The starting design is an 86-residue helical minibinder with no reliably predicted position on its target, an HTH arsR-type domain-containing protein from Thermococci. All structures and changes in binding here come from computation, not measurement.

Target: MRIRDLVESLSEKQKKTVMSCLERCGIYDLDEEIEPYPTDKTRRFLRVIANPIRFGILKMLIDRWMCVCLIAKALDVDQTLISHHIRILKEIDLLEERKEGKLRFYRVNKEKLAEYFGAIMEELKYERPSEGG

Starting design: NEELRELLRYLRILRVALRVMRARGQGERVDIRAEVEAEFGDDEAEADEVEALVKEIVDDEGPDGYEDLLRFYRYSHREVLRAERQ

Structure prediction before any mutation:
Amino acid sequence: MRIRDLVESLSEKQKKTVMSCLERCGIYDLDEEIEPYPTDKTRRFLRVIANPIRFGILKMLIDRWMCVCLIAKALDVDQTLISHHIRILKEIDLLEERKEGKLRFYRVNKEKLAEYFGAIMEELKYERPSEGG
Amino acid sequence: NEELRELLRYLRILRVALRVMRARGQGERVDIRAEVEAEFGDDEAEADEVEALVKEIVDDEGPDGYEDLLRFYRYSHREVLRAERQ
């Protein structure tokens, strides 16, 4: 929806105030389209990584392969709960899996992780300093 | 084997979590400890451990997690049964 449409939906008093300060508020184009909410993909990703145990797992698995037993010892968390969190991370493709003998090892899928962060940066319009000109 | 034993324990814990989530979704009060004891027995140490795990899982899944967790449980349970017959 356009910023113009949002402004037109305000009371006359509010509209007058907003119209008097557009440039100070960073509003340079009333016809700019705004997407107010994150995509479902971004919302789910953020919810998944906000859990402190899951974030700790990502930190441990970013640069190395680990089995559930080692992860559980490092975080001092029950192995069943670690398995629960591994399941959730796998469901959004954040982990690679490899079998070595009788154990399963996991590592962060860095390409997928970068894809999620790239989507967030695009939604938030993050730009490198030279891009804006 | 050890991997299968751990999966079976996880599935039993999930079964309790799913009962709790279903009851709460229906607006019912649920005694989590009673549900744990019905599944795992009344040994205090094990019931304490399992109850804590169930609460963590239920809180993490939230009110909207029931259908996805149930789907995972049903698939995993079927695969375990298939594996045990072979």
């Amino acid at each position: 929806m356009r910023i113009r449409d949002l402004v037109e939906s305000l009371s006359e008093k509010q509209k007058k105030t907003v119209m008097s300060c557009l440039e100070r508020c960073g509003i340079y184009d009333l016809d700019e389209e705004i997407e107010p909410y994150p995509t479902d993909k971004t919302r789910r990703f953020l919810r998944v990584i906000a859990n402190p145990i899951r974030f700790g797992i990502l930190k441990m698995l970013i640069d190395r392969w680990m089995c559930v037993c080692l992860i559980a010892k490092a975080l001092d968390v029950d192995q069943t709960l670690i398995s629960h969190h591994i399941r959730i991370l796998k469901e959004i493709d954040l982990l690679e899996e490899r079998k070595e003998g009788k154990l399963r090892f996991y590592r962060v899928n860095k390409e997928k992780l970068a894809e999620y962060f790239g989507a967030i940066m695009e939604e938030l319009k993050y730009e490198r300093p030279s891009e804006g000109g | 084997n050890e991997e299968l034993r751990e999966l079976l324990r996880y599935l039993r814990i999930l079964r309790v979590a799913l009962r709790v989530m279903r009851a709460r979704g229906q607006g019912e009060r649920v005694d989590i400890r009673a549900e744990v004891e019905a599944e795992f027995g009344d040994d205090e140490a094990e019931a304490d451990e399992v109850e804590a795990l169930v609460k963590e899982i239920v809180d993490d899944e939230g009110p909207d997690g029931y259908e996805d967790l149930l789907r995972f449980y049903r698939y995993s349970h079927r695969e375990v049964l298939r594996a045990e017959r072979q």

Each variant is compared with its parent, the best design up to that point.

## Glu56Lys

In the computational model, does Glu56Lys tighten or loosen the complex?

Result: It tightens the modelled complex greatly and is carried forward. The binder takes a defined position, with Lys56 in helix 3 lying against the target's Leu81 and Asp78. Its salt bridge to Asp78 may help settle this arrangement.

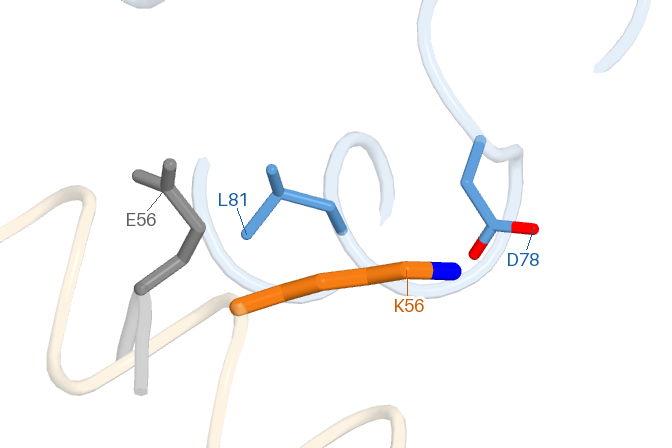
Glu56Lys, with the old side chain gray, the new one orange, and target residues Asp78 and Leu81 blue. In every panel, a dashed line is a polar contact in that particular model; the text goes by what most predictions agree on, which may be fewer bonds.

## Glu3Val

If the Glu3Val variant were built, would it outbind the parent?

Result: Probably not; it is predicted to fall far short. Glu3, in helix 1, forms a salt bridge with the target's Arg104. Valine has no charge to offer, which may be why the binder no longer docks reliably.

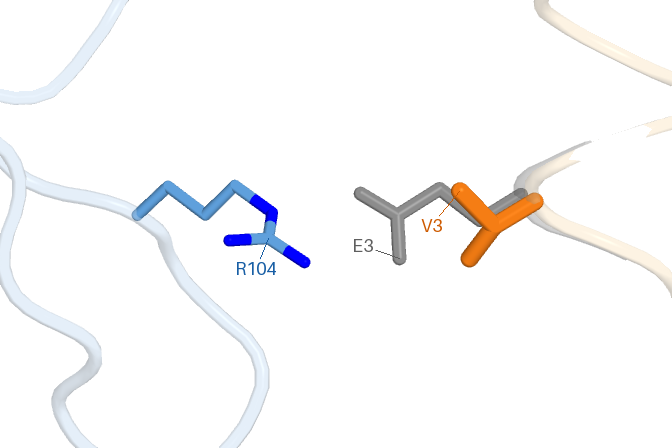
Glu3Val overlaid on the parent's pose, with target Arg104.

## Leu7Ile

Is Leu7Ile a gain-of-affinity mutation in the model?

Result: No, predicted affinity is about the same, and the parent stays. Either side chain only grazes the target's Arg87 from helix 1, so exchanging these similar hydrophobic residues seems to matter little.

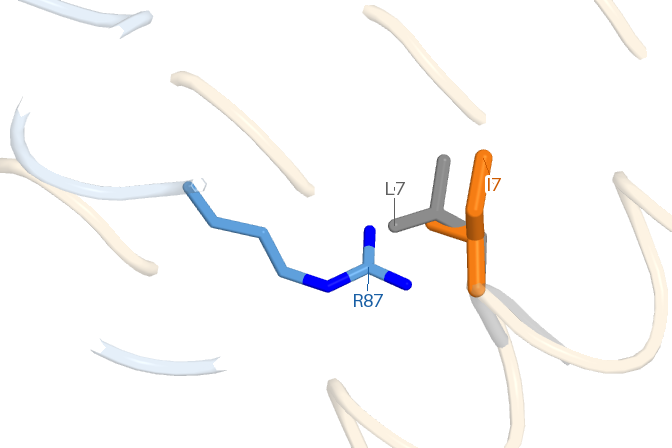
Leu7Ile with target Arg87.

## Glu61Asp

What is the expected binding outcome of Glu61Asp?

Result: Much weaker binding is expected. Glu61, in helix 3, makes a salt bridge to the target's Arg54 and a hydrogen bond to its His84. Aspartate keeps the charge but is one carbon shorter, and the binder's placement becomes uncertain, suggesting that reach matters.

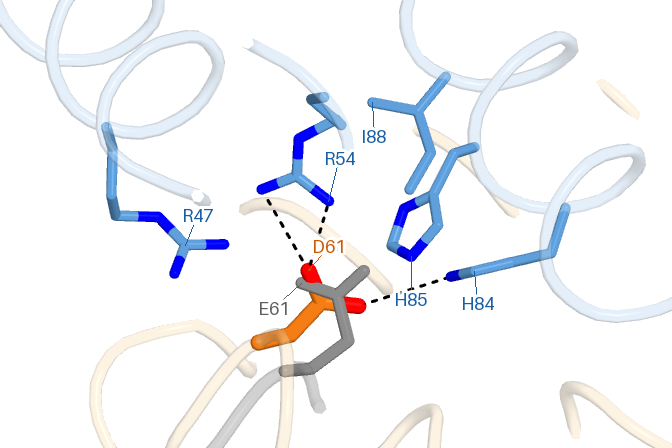
Glu61Asp with target Arg47, Arg54, His84, His85 and Ile88.

## Glu61Phe

Is Glu61Phe harmful or helpful?

Result: Very harmful, according to the prediction. The bulky, nonpolar ring cannot reproduce glutamate's bonds to the target's Arg54 and His84, and no dependable binding mode emerges.

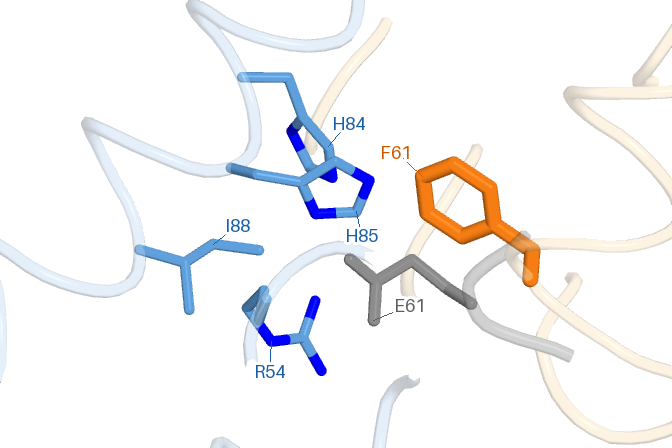
Glu61Phe with target Arg54, His84, His85 and Ile88.

## Asp68Ser

Does Asp68Ser tighten or loosen the modelled complex?

Result: It loosens the modelled complex severely. Asp68, in helix 4, pairs with both Arg43 and Arg47 of the target. Serine is polar but neutral, and losing those salt bridges probably explains why the binder finds no clear position.

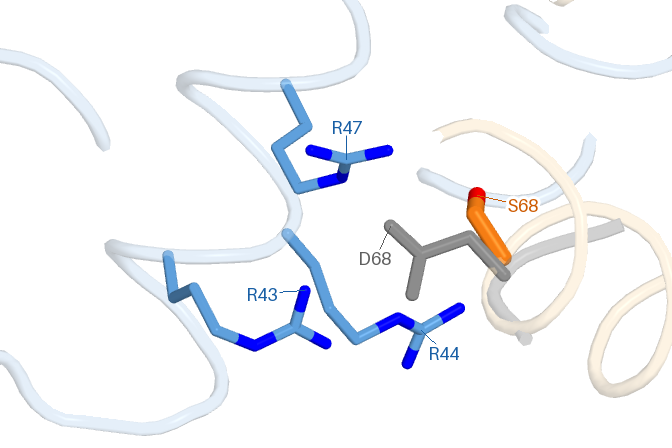
Asp68Ser overlaid on the parent's pose, with target Arg43, Arg44 and Arg47.

## Glu61Ala

Assuming the Glu61Ala variant were built, would it beat the parent?

Result: Probably not; predicted binding is far weaker. Alanine gives up the bonds to the target's Arg54 and His84, and docking is again unreliable. Since small, bulky and shorter acidic replacements all fail, this position seems to need glutamate's length and charge together.

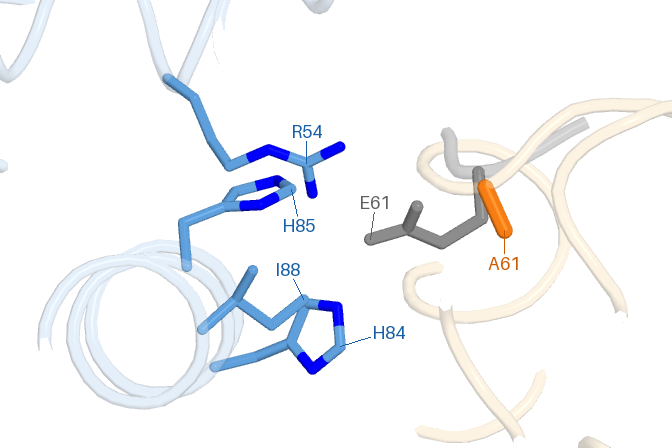
Glu61Ala overlaid on the parent's pose, with target Arg54, His84, His85 and Ile88.

## Asp60Asn

Is Asp60Asn predicted to gain affinity?

Result: No, computed affinity drops sharply. Asp60, in helix 3, hydrogen-bonds to the target's Asn51 and His85. Asparagine is similar in shape, yet leaves the binder without a settled position. The site may need the negative charge or both acceptor oxygens.

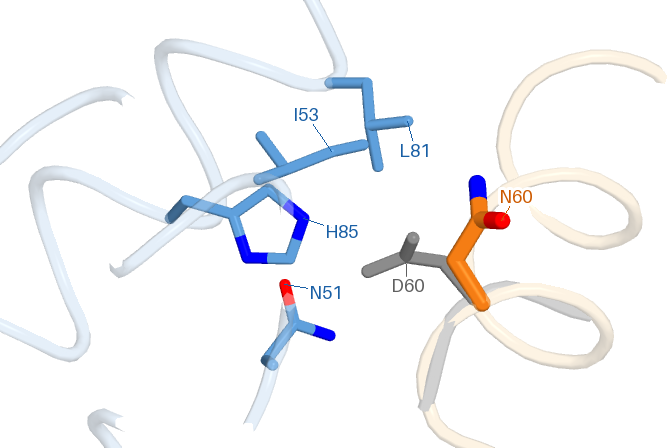
Asp60Asn overlaid on the parent's pose, with target Asn51, Ile53, Leu81 and His85.

## Phe72Val

What is Phe72Val expected to do to binding?

Result: It improves predicted binding, and this variant becomes the parent. In helix 4, Phe72 rests against the target's Arg87, Ile88 and Glu91; valine keeps the contacts with Arg87 and Ile88.

The smaller side chain may let the binder reseat. Its Leu53 now meets target Leu81, while its Tyr75 touches target Lys90 and its Glu79 forms a salt bridge with that lysine. Meanwhile, binder Lys56 leaves target Asp78, and binder Glu61 loses its hydrogen bond to target His84.

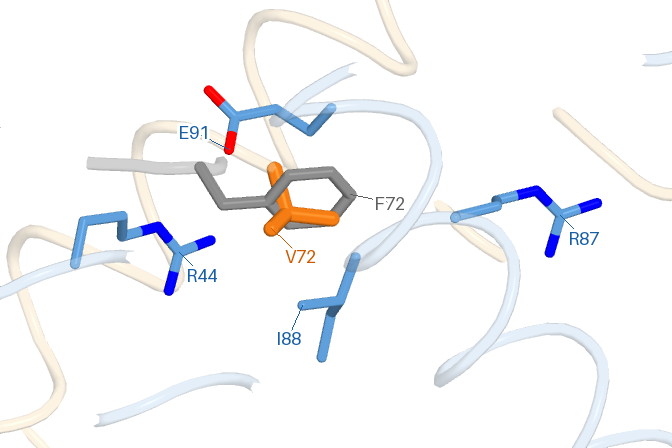
Phe72Val with target Arg44, Arg87, Ile88 and Glu91.

## Leu14Ser

Does Leu14Ser help or harm?

Result: It harms predicted binding badly. Leu14, in helix 1, only brushes the target's His84, and serine makes no lasting contact. Hydrogen bonds to the target's Arg47 and His84 shift, but hardly explain so large a loss. Leucine may instead support the binder's own fold.

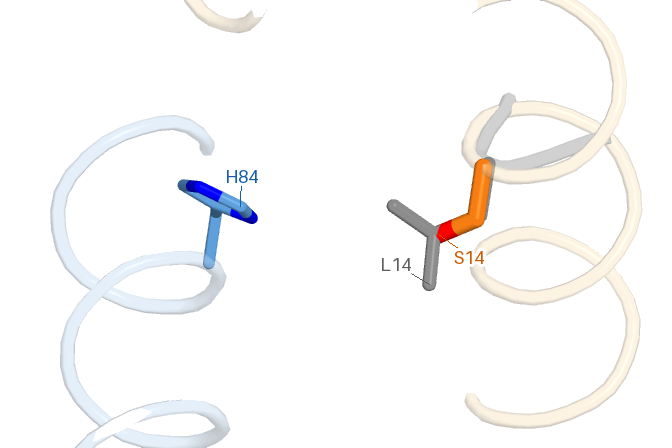
Leu14Ser with target His84.

## Arg71Tyr

In the model, does Arg71Tyr make the complex tighter or looser?

Result: The computed complex is much looser. Arg71, in helix 4, forms a salt bridge with the target's Asp40, despite lying near its like-charged Arg43 and Arg44. Tyrosine instead leans on target Arg44 and Glu91, apparently a poor exchange for the charge pair.

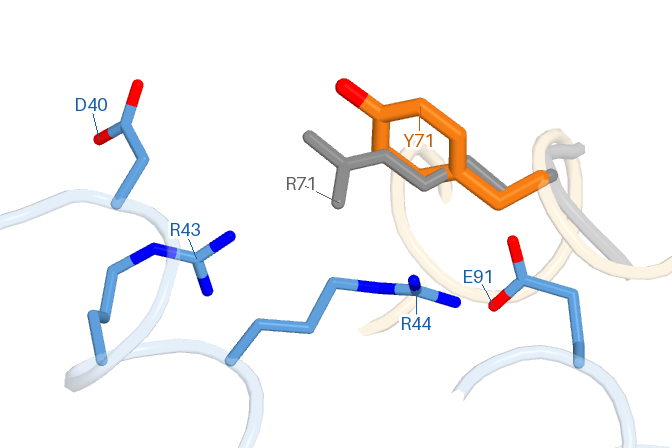
Arg71Tyr with target Asp40, Arg43, Arg44 and Glu91.

## Lys56Glu

Would the Lys56Glu variant, if built, bind better than the parent?

Result: Most likely, yes; predicted binding improves, and the original glutamate is carried forward. Both side chains contact the target's Leu81, and lysine's bridge to target Asp78 is already absent in this parent.

Glutamate may now better suit the arginine-rich target surface, but the contacts do not explain the gain. Binder Glu61 even loses its bridge to target Arg54, and binder Val72 its contact with target Arg87.

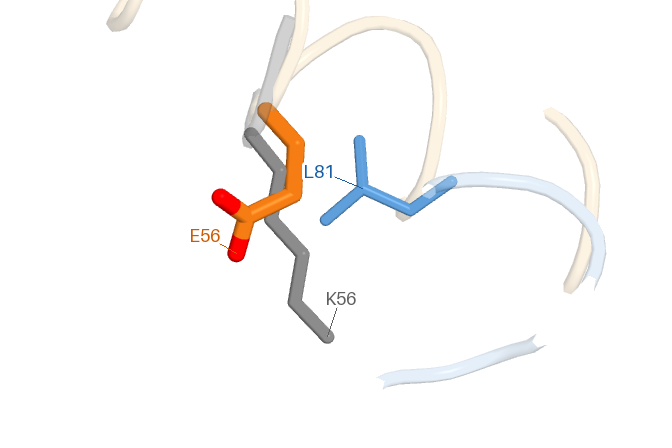
Lys56Glu with target Leu81.

## Asp64Leu

Does Asp64Leu raise the computed affinity?

Result: No, predicted affinity falls steeply. Either residue in this binder loop only skims the target's Arg47. Elsewhere, binder Asp60 loses its bonds to target Asn51 and Arg54, while binder Glu61 regains bonds to target Arg54 and His84. Aspartate often stabilizes turns, so leucine may distort the loop and displace its neighbours.

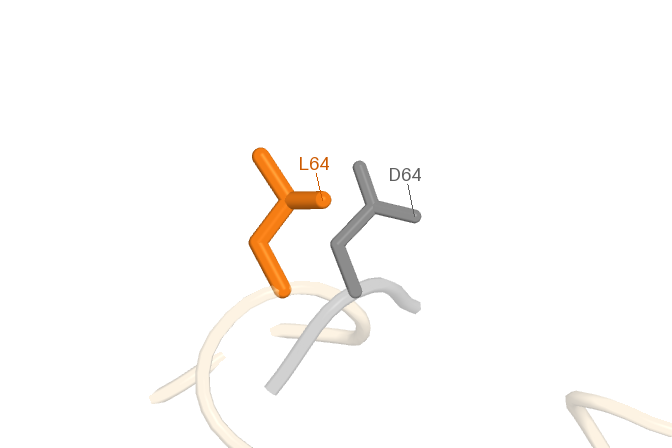
Close-up of Asp64Leu, with no target residue near enough to draw.

## Arg71Val

What binding outcome is expected from Arg71Val?

Result: Diminished binding is expected. Valine touches the target's Glu91 but cannot pair with its Asp40. A new bridge from binder Glu79 to target Arg87 apparently does not compensate. As with tyrosine, losing arginine's salt bridge seems to outweigh any relief from nearby positive charges.

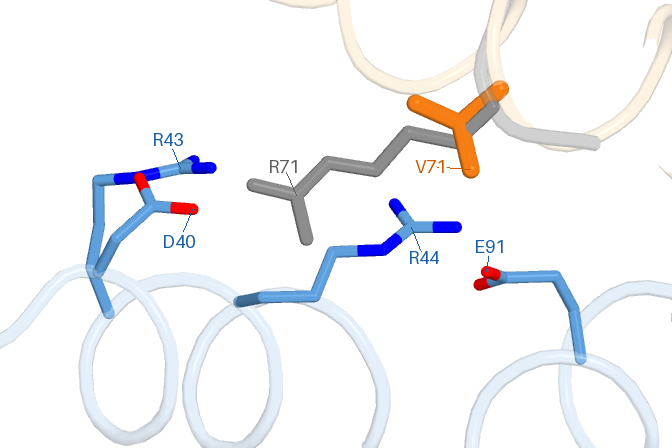
Arg71Val with target Asp40, Arg43, Arg44 and Glu91.

## Tyr75Trp

Is Tyr75Trp harmful or helpful?

Result: Harmful, by the prediction. Both rings reach from helix 4 to the target's Lys90 and Glu91, so the contacts offer no clear cause. The larger ring may fit less comfortably, or tyrosine's hydroxyl may matter.

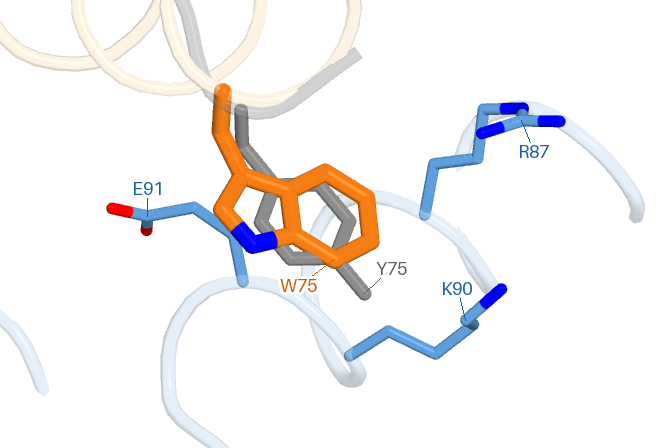
Tyr75Trp with target Arg87, Lys90 and Glu91.

## Tyr10Val

Does Tyr10Val tighten or loosen the computed complex?

Result: It loosens the computed complex. Tyr10, in helix 1, lies against the target's His84 and Arg87 and hydrogen-bonds to that histidine. Valine makes only glancing contact with target Thr80, Ser83 and Arg87, suggesting that tyrosine's reach and hydroxyl are useful here.

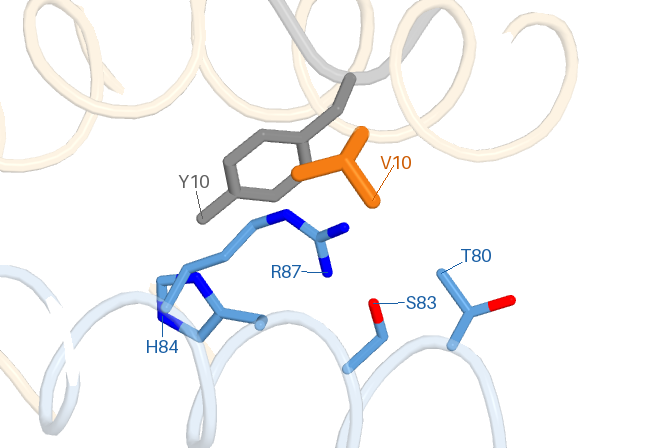
Tyr10Val with target Thr80, Ser83, His84 and Arg87.

## The design and its interface

The best design is the Lys56Glu variant: NEELRELLRYLRILRVALRVMRARGQGERVDIRAEVEAEFGDDEAEADEVEALVKEIVDDEGPDGYEDLLRVYRYSHREVLRAERQ

Because the mutations at position 56 cancel, it differs from the start only by Phe72Val, which alone therefore accounts for its far better predicted binding.

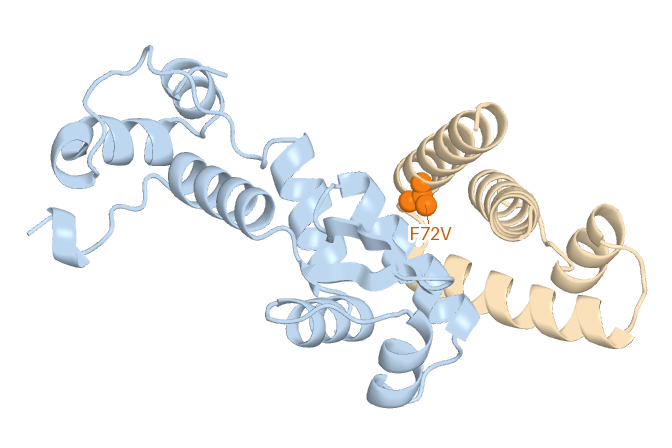
The whole complex, with the target pale blue, the binder pale orange and the Phe72Val side chain as orange spheres.

The predictions favor acidic binder residues facing the target's basic ones. In the final model, binder Glu3 pairs with target Lys99 and Arg104, Asp60 with target Arg54, Glu61 with target Arg47, and Asp68 with target Arg43, Arg44 and Arg47. Binder Arg71 supplies the positive partner for target Asp40.

For packing, they favor a compact valine at binder position 72 against target Ile88, tyrosine at 10 against target His84 and Arg87, and tyrosine at 75 against target Lys90 and Glu91. The binder's Leu53, Ile57 and Glu79 also make contacts but are untested. Its position 56 depends on context, preferring lysine alongside Phe72 and glutamate alongside Val72.

The predictions argue against neutralizing binder positions 3, 60, 61, 68 or 71, shortening Glu61 or Tyr10, and adding bulk at 72 or 75. They also favor keeping the binder's Leu14 and Asp64, where the tested replacements are costly even though neither residue makes much contact with the target.